# Substitutions in a minibinder for a DUF4259 protein

A methionine at the very start of the target's chain forms part of the binding site, alongside acidic helices and hydrophobic strands. The target is a DUF4259 domain-containing protein from Bacteroidota, and the binder has 87 residues. All structures and binding outcomes here are computed, and none comes from an assay.

Target: MGTWGPAIFSDDLACDIRNDFKELIGDGFDSEQATSALIKEHQDSINDSDESSVFWFALADTQWKTGRLIDIVLKKTLEIIEFGSDLERWKEDPKNLKKRKVAITKLKQQLLTEQPKEKRIPKIYREESIFNIGDIFSYKSKLEKKALFRVIGIHQDKGGRFSVCELLDWFEKELPIKNGLLSKGKIDTNKLSKLKVRTFENEKKQFMLGEITTKYKPKDEWFELITTKSKPHQKDTGYSVIFWRNLDKLLINEFEK

Starting binder: MSKFRPRGFGIAEHREKFKKMEKLLKEKYGIDLKEVLKELGISPELRLSYIKRRVAKYLKSKGYSKKDLKKIYKELSEATGNNFFNR

In silico complex, binder last:
């Protein structure tokens, strides 16, 4: 049930606990705070005879390896190992039972030795869109040509806040501005409202823009908010996912054929 | 903050993989995945690893054998792969 081998991390839950602990530490929780949060969120696993040891072993091993092992986790893990309840899950699989015994013995020996120095764990990247539905913003490409995007939706989850957008039929060095003494340098909202929607080749008409690593985080100077009053059409249920790092190539392919 | 939700860039792939799980369970085992999740009070947009564990627990409570559950879980994992929904 989510287990593909006898190693501590050959299990879906174990991998989830390791990743979640590291994510909480990266967000600024200390080990006690991260542990308390995980215990609260995983009560169903902790209270399940097949999952309880998986939770505690993963947490203990992760804490030890990152120099953050706390007493409550150590004590609980050693109690479970001594009780032998984890091995009950393996008794009908003698070959893997033997391997699981080796894995648990190794874990116990590791936990009873001095842990390494506390390891720095960086905060994971989260997308930080500042735009809202009805916004049109410009994106300045490396060619100095500016594309226009209309925000039609917002998606928010643990990966961040993302704009769901449509591409407008504009890719020029200048924004669509009014010419004249009284309106020089002002955006021509009438021309803006008449722009047709374009589609990137092999992508859906609507798309979510974002990134997954700090290396490719978009720079604030690439963007300019143009208006907040556009009239987005109703969001449909399907969209592509487009990385900021690929956007210039996609724009050039669509507009500069 | 719910840590069981997939990251944003995995959402389209998550939905595709959920449909594969749904199809597999219905066609091969006669199990309506959405009805199971509704009975359990679980959103279909949560992590696939969590959904798979909860479905397996549900089926165990309905009398499915350990052998059958191991087979079902393996097939679900093969249909969805390992890489994007939790990492």
């Amino acid at each position: 049930m989510g287990t593909w081998g006898p190693a501590i991390f050959s299990d879906d839950l174990a991998c989830d606990i390791r990743n979640d602990f590291k994510e909480l530490i990266g967000d600024g929780f200390d080990s006690e705070q991260a542990t308390s949060a995980l215990i609260k969120e995983h009560q169903d696993s902790i209270n399940d005879s097949d999952e309880s040891s998986v939770f505690w072993f993963a947490l203990a091993d992760t804490q030890w390896k990152t120099g953050r092992l706390i007493d409550i986790v150590l004590k609980k893990t050693l109690e479970i190992i001594e009780f032998g309840s984890d091995l009950e899950r393996w008794k009908e699989d003698p070959k893997n039972l033997k391997k699981r015994k080796v894995a648990i013995t190794k874990l116990k020996q590791q936990l009873l030795t001095e842990q390494p120095k506390e390891k720095r764990i960086p905060k994971i990247y989260r997308e930080e869109s500042i735009f809202n539905i009805g916004d049109i913003f410009s994106y300045k490409s490396k060619l100095e040509k500016k594309a226009l995007f209309r925000v039609i939706g917002i998606h928010q989850d643990k990966g961040g806040r993302f704009s769901v957008c449509e591409l407008l039929d504009w890719f020029e060095k200048e924004l669509p501005i009014k010419n004249g003494l009284l309106s020089k340098g002002k955006i021509d909202t009438n021309k803006l409202s008449k722009l047709k929607v374009r589609t990137f080749e092999n992508e859906k008409k609507q798309f979510m823009l974002g990134e997954i690593t700090t290396k490719y985080k978009p720079k604030d100077e690439w963007f300019e908010l143009i208006t907040t009053k556009s009239k987005p059409h109703q969001k449909d249920t399907g969209y592509s996912v487009i990385f900021w790092r690929n956007l210039d190539k996609l724009l050039i392919n669509e507009f500069e054929k | 903050m719910s840590k069981f939700r997939p990251r944003g860039f995995g959402i389209a792939e998550h939905r595709e993989k959920f449909k594969k799980m749904e199809k597999l369970l219905k066609e091969k085992y006669g199990i309506d995945l959405k009805e199971v999740l509704k009975e359990l009070g679980i959103s279909p947009e949560l992590r696939l690893s969590y959904i798979k564990r909860r479905v397996a627990k549900y089926l165990k409570s309905k009398g499915y054998s350990k052998k059958d559950l191991k087979k079902i879980y393996k097939e679900l994992s093969e249909a969805t792969g390992n890489n994007f929904f939790n990492r």

Each mutant is made from, and compared with, the best design so far, called the reference. Substitutions always refer to the binder.

## 1. I11M and K52D

In helix 1, I11 rests against target H155 and Y239. In helix 3, K52 forms a salt bridge with target D12. What is the expected outcome of I11M with K52D?

Prediction: Likely much impaired relative to the starting design. The pose shifts, M11 finds no lasting contact, and D52 sits beside the like-charged target D12. Repulsion and lost packing may both contribute.

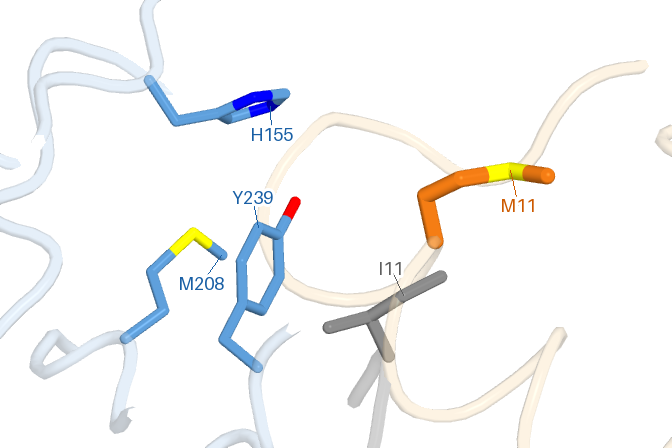
I11M near target H155, M208 and Y239, with the old side chain gray, the new one orange and target residues blue. These views use one predicted model apiece and draw its polar contacts as dashes; the text goes by what most predictions agree on, which may be fewer bonds.

## 2. R7K and Y73F

Loop residue R7 lies against target I124 and K158. Y73, in helix 4, touches target M1 and G2 and hydrogen-bonds to D12. How would you describe the impact of R7K with Y73F?

Prediction: Negative, most likely. K7 keeps target K158 and gains a salt bridge with E23, but F73 only grazes M1. Losing the tyrosine's hydrogen-bonding hydroxyl is a plausible cost, though neither substitution is tested alone.

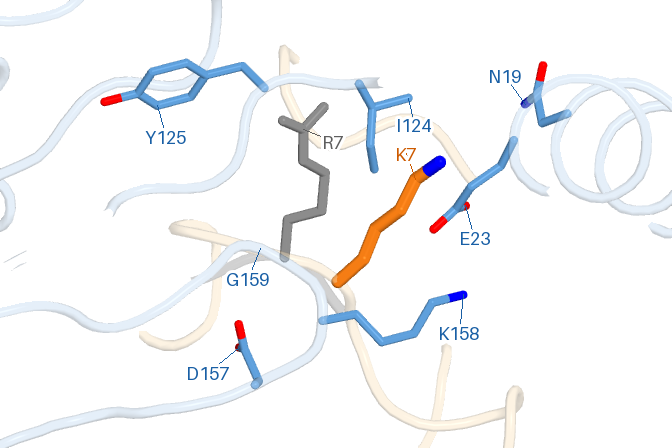
R7K near target E23, I124 and K158.

## 3. R7Y and A12V

R7 again starts against target I124 and K158, while A12, in helix 1, just reaches target V241. Should R7Y with A12V be avoided?

Prediction: No, the pair should boost binding, and this mutant becomes the reference. Y7 hydrogen-bonds to target E23 and lies along E23, K158 and G159. V12 fills in against target Y239, S240 and V241. Elsewhere, binder K66 pairs with target E92. Fuller packing at either substituted position could explain the gain.

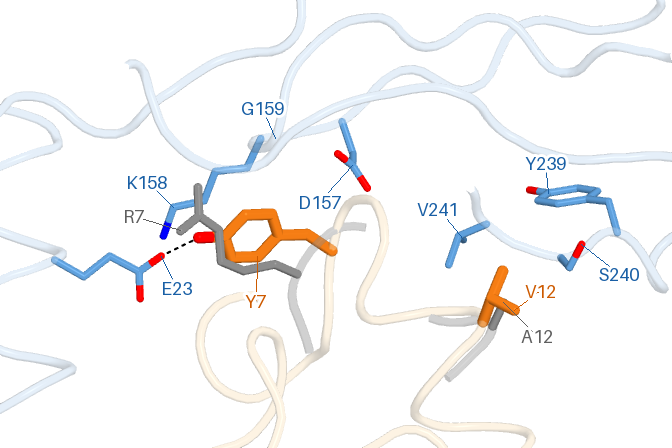
R7Y and A12V near target E23, K158, Y239 and V241, with the old binder overlaid on the new pose.

## 4. K52H

In this reference, K52 only brushes target D12. Does K52H strengthen binding?

Prediction: No, expected binding stays about the same, and K52 is retained. H52 meets target M1 and hydrogen-bonds to D12, while binder R53 and K57 lose salt bridges to target D16 and E51, respectively. The gains and losses may cancel.

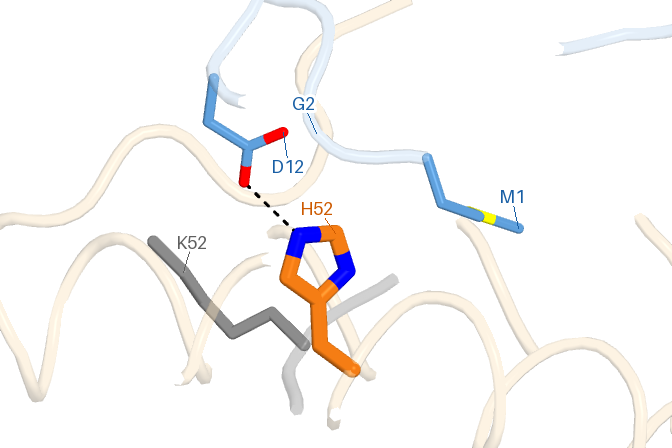
K52H near target M1, G2 and D12.

## 5. F4L and I11V

Loop residue F4 leans on target E41 and H42, and I11 now lightly touches target H155 and D157. What outcome is expected from F4L with I11V?

Prediction: Likely comparable to the reference, which stays. L4 makes only faint contact with target E41 and H42, while V11 settles against H155. Smaller hydrophobic side chains seem tolerable here, at least together.

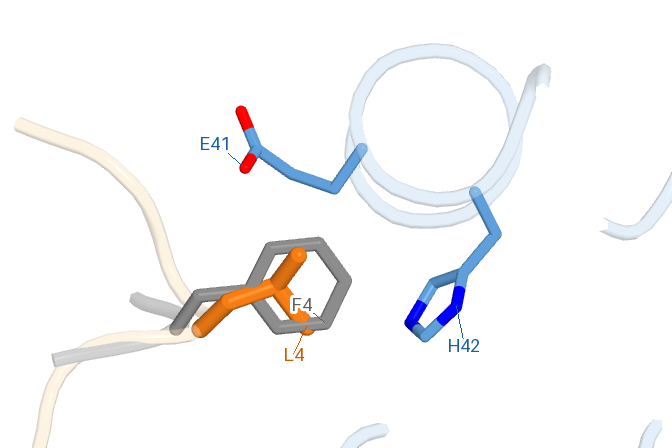
F4L near target E41 and H42.

## 6. R87K

R87, the binder's last residue, forms a salt bridge with target E23. How does R87K affect binding?

Prediction: Negligibly, most likely, so R87 stays. K87 loses the bridge and only skims target N19. That bridge may be worth little, or keeping a positive charge near this acidic surface may suffice.

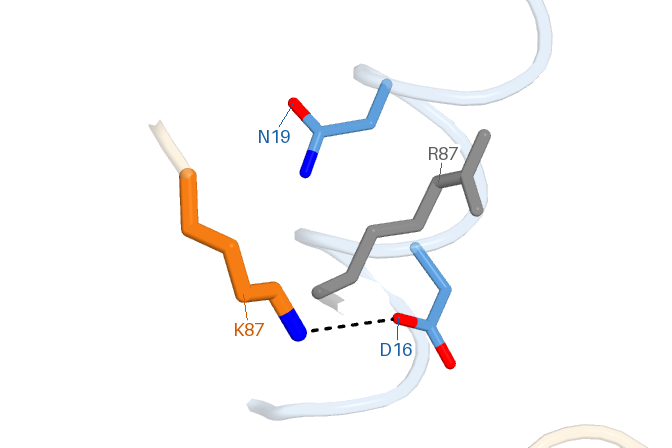
R87K near target D16 and N19, with the old binder overlaid on the new pose.

## 7. G8V

G8, in the loop before helix 1, makes a backbone hydrogen bond to target D157. Should G8V be avoided?

Prediction: Yes, modelled binding drops sharply. V8 keeps the hydrogen bond and adds contacts with target H155, F162 and M208, but the pose shifts. Binder F4, Y7 and F9 lose contact with target E41, E23 and L209, respectively. The branched side chain probably displaces a loop that fits closely with glycine.

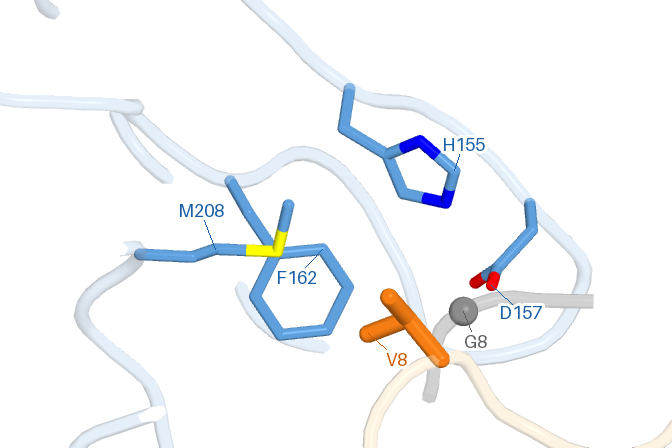
G8V near target H155, D157, F162 and M208.

## 8. G8P and R53E

G8 holds its backbone bond to target D157. R53, in helix 3, lies against target L13 and pairs with D16. Does G8P with R53E strengthen binding?

Prediction: No, expected binding is far weaker. No reliable bound arrangement emerges, so new contacts cannot be read. Proline could distort the loop, and glutamate could repel target D16; their effects cannot be separated.

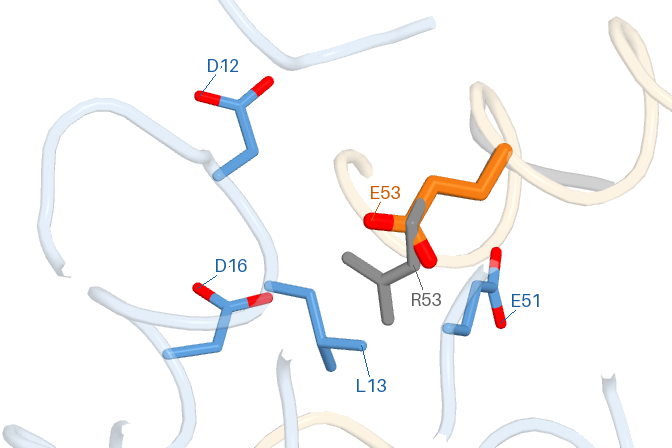
R53E near target D12, L13, D16 and E51, with the mutant overlaid on the reference pose.

## 9. R47F

Loop residue R47 forms salt bridges with target D16 and D20. What is the expected outcome of R47F?

Prediction: Likely improved, and this mutant becomes the reference. F47 itself only grazes target D20, so its own contacts do not explain the gain. Binder R87 now pairs with target D16, and Y7 reaches target I124. Removing one arginine may let another take its place.

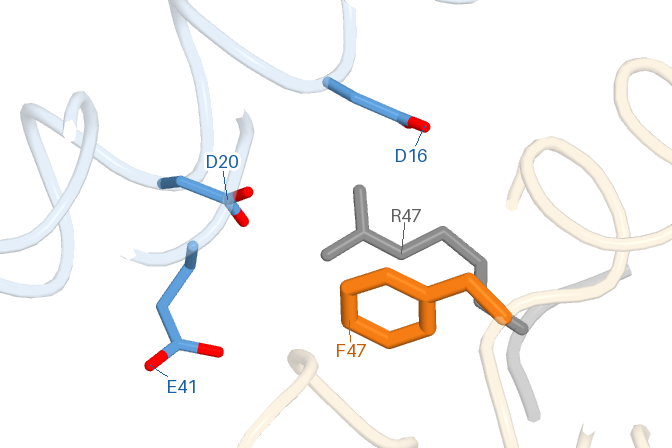
R47F near target D16, D20 and E41.

## 10. F4R

F4 now nestles among target D20, L24, L38 and E41. How would you describe the impact of F4R?

Prediction: Strongly negative, most likely. The mutant's placement on the target is uncertain. Despite the nearby acids, the target's leucines probably call for a hydrophobic partner, consistent with the earlier tolerance of L4.

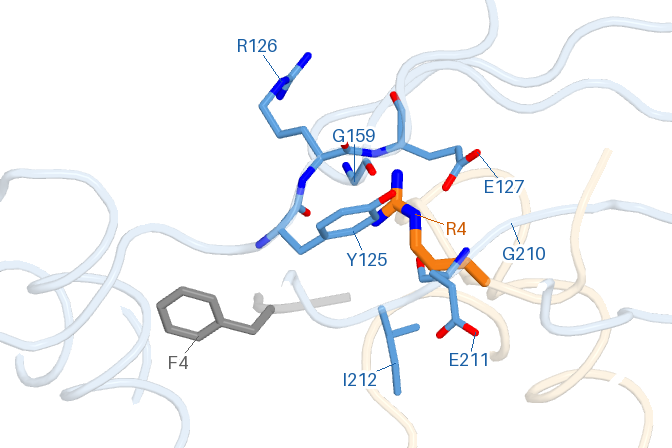
F4R with target Y125, R126, E127 and E211, the mutant overlaid on the reference pose.

## 11. F9Y

F9, in helix 1, sits in a largely hydrophobic pocket of target F162, M208, L209, G210, V241, I242 and F243. Should F9Y be avoided?

Prediction: Yes, modelled binding falls steeply, and no dependable pose is found. Tyrosine adds only a hydroxyl, but this pocket may lack room or a hydrogen-bond partner for it.

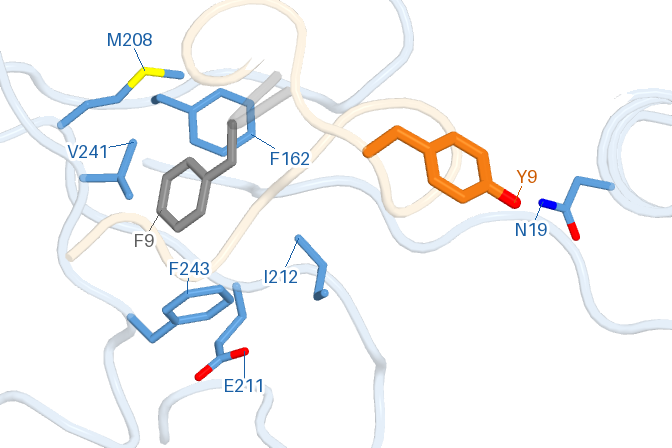
F9Y near target F162, M208, V241 and F243, with the mutant overlaid on the reference pose.

## 12. R54K and F84L

R54, in helix 3, pairs with target D44. F84, in the terminal loop, rests on target I212 and F243. Does R54K with F84L strengthen binding?

Prediction: No, expected binding gets weaker. K54 preserves the salt bridge, whereas L84 has no consistent contact. Lost aromatic packing seems the likelier cause, though neither substitution is isolated.

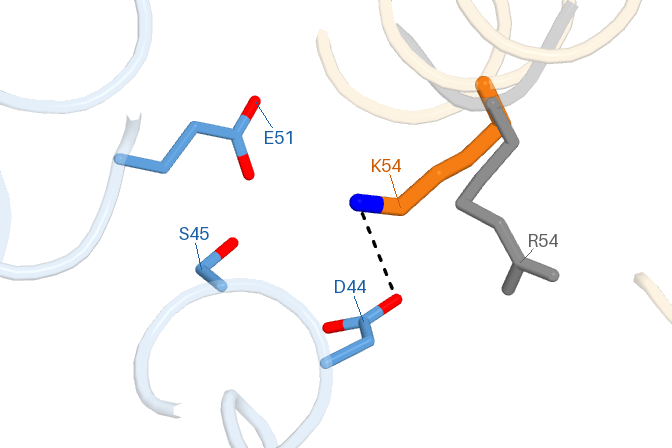
R54K near target D44, S45 and E51.

## 13. Y50E

Y50, in helix 3, lies against target D44 and hydrogen-bonds to it. What outcome is expected from Y50E?

Prediction: Likely much impaired relative to the reference. E50 makes no stable contact, and binder F4 loses target E41. Glutamate gives up the ring and the hydrogen-bond donor, and is probably repelled by target D44.

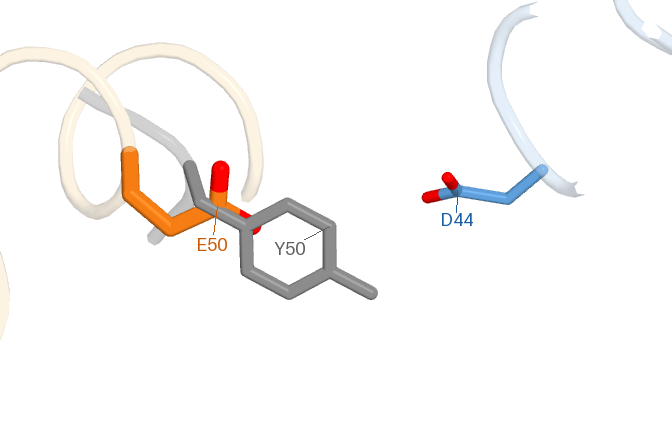
Y50E with target D44.

## 14. R53I

R53 now touches target L13 and bridges both D16 and E51. What impact does R53I have?

Prediction: Strongly negative, most likely. The binder cannot be placed with any certainty. Isoleucine might suit target L13 but cannot pair with the acids. Together with the R53E mutant, this suggests that the position needs a long, positive side chain.

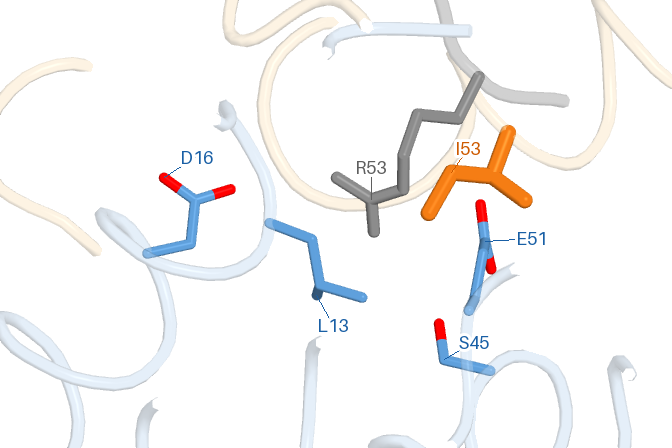
R53I near target L13, D16 and E51, with the mutant overlaid on the reference pose.

## 15. R87F

R87 now forms salt bridges with target D16 and D20 and hydrogen-bonds to the D16 backbone. Should R87F be avoided?

Prediction: Yes, modelled binding drops sharply, and F87 holds no lasting contact. Unlike the lysine tolerated earlier, phenylalanine removes the charge, which may matter more once R47 is gone.

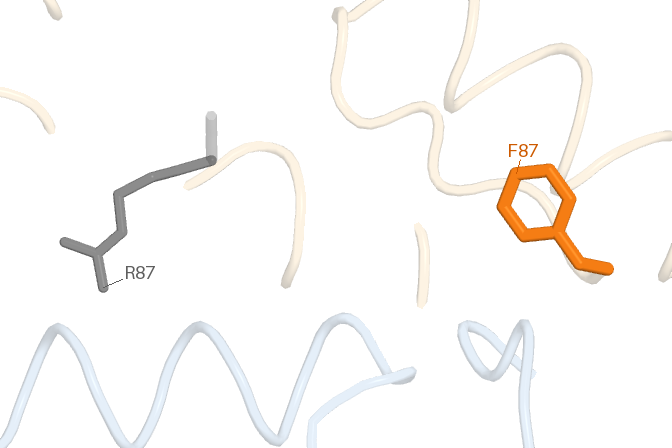
R87F, with the old binder overlaid on the new pose.

## The best design

The best design is mutant 9, carrying R7Y, A12V and R47F. It is predicted to bind far better than the start, with a confidently modelled interface.

Final binder: MSKFRPYGFGIVEHREKFKKMEKLLKEKYGIDLKEVLKELGISPELFLSYIKRRVAKYLKSKGYSKKDLKKIYKELSEATGNNFFNR

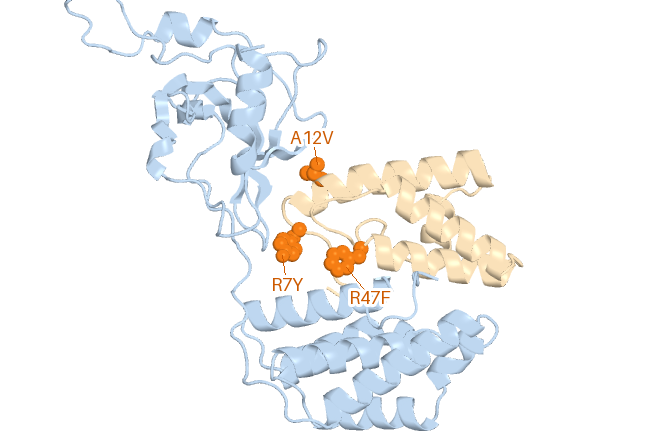
The final complex, with the target pale blue, the binder pale orange and the substituted side chains as orange spheres.

## What this target wants

The predictions favor hydrophobic anchors: binder F9 in the pocket around target F162, M208 and F243, F4 against target L24 and L38, and probably F84 on target I212 and F243. They also favor Y7 and V12 as a pair, with a compact glycine at position 8.

Along the target's acidic helices, they favor positive charges and hydrogen-bond donors: binder R53 between D16 and E51, R87 at D16 and D20, Y50 at D44, and possibly Y73 at D12. Not every salt bridge appears necessary, since phenylalanine is preferred to arginine at position 47.

They disfavor acids on the contact face of helix 3, uncharged hydrophobic replacements at 53 and 87, arginine at 4, added bulk at 8 and a hydroxyl at 9.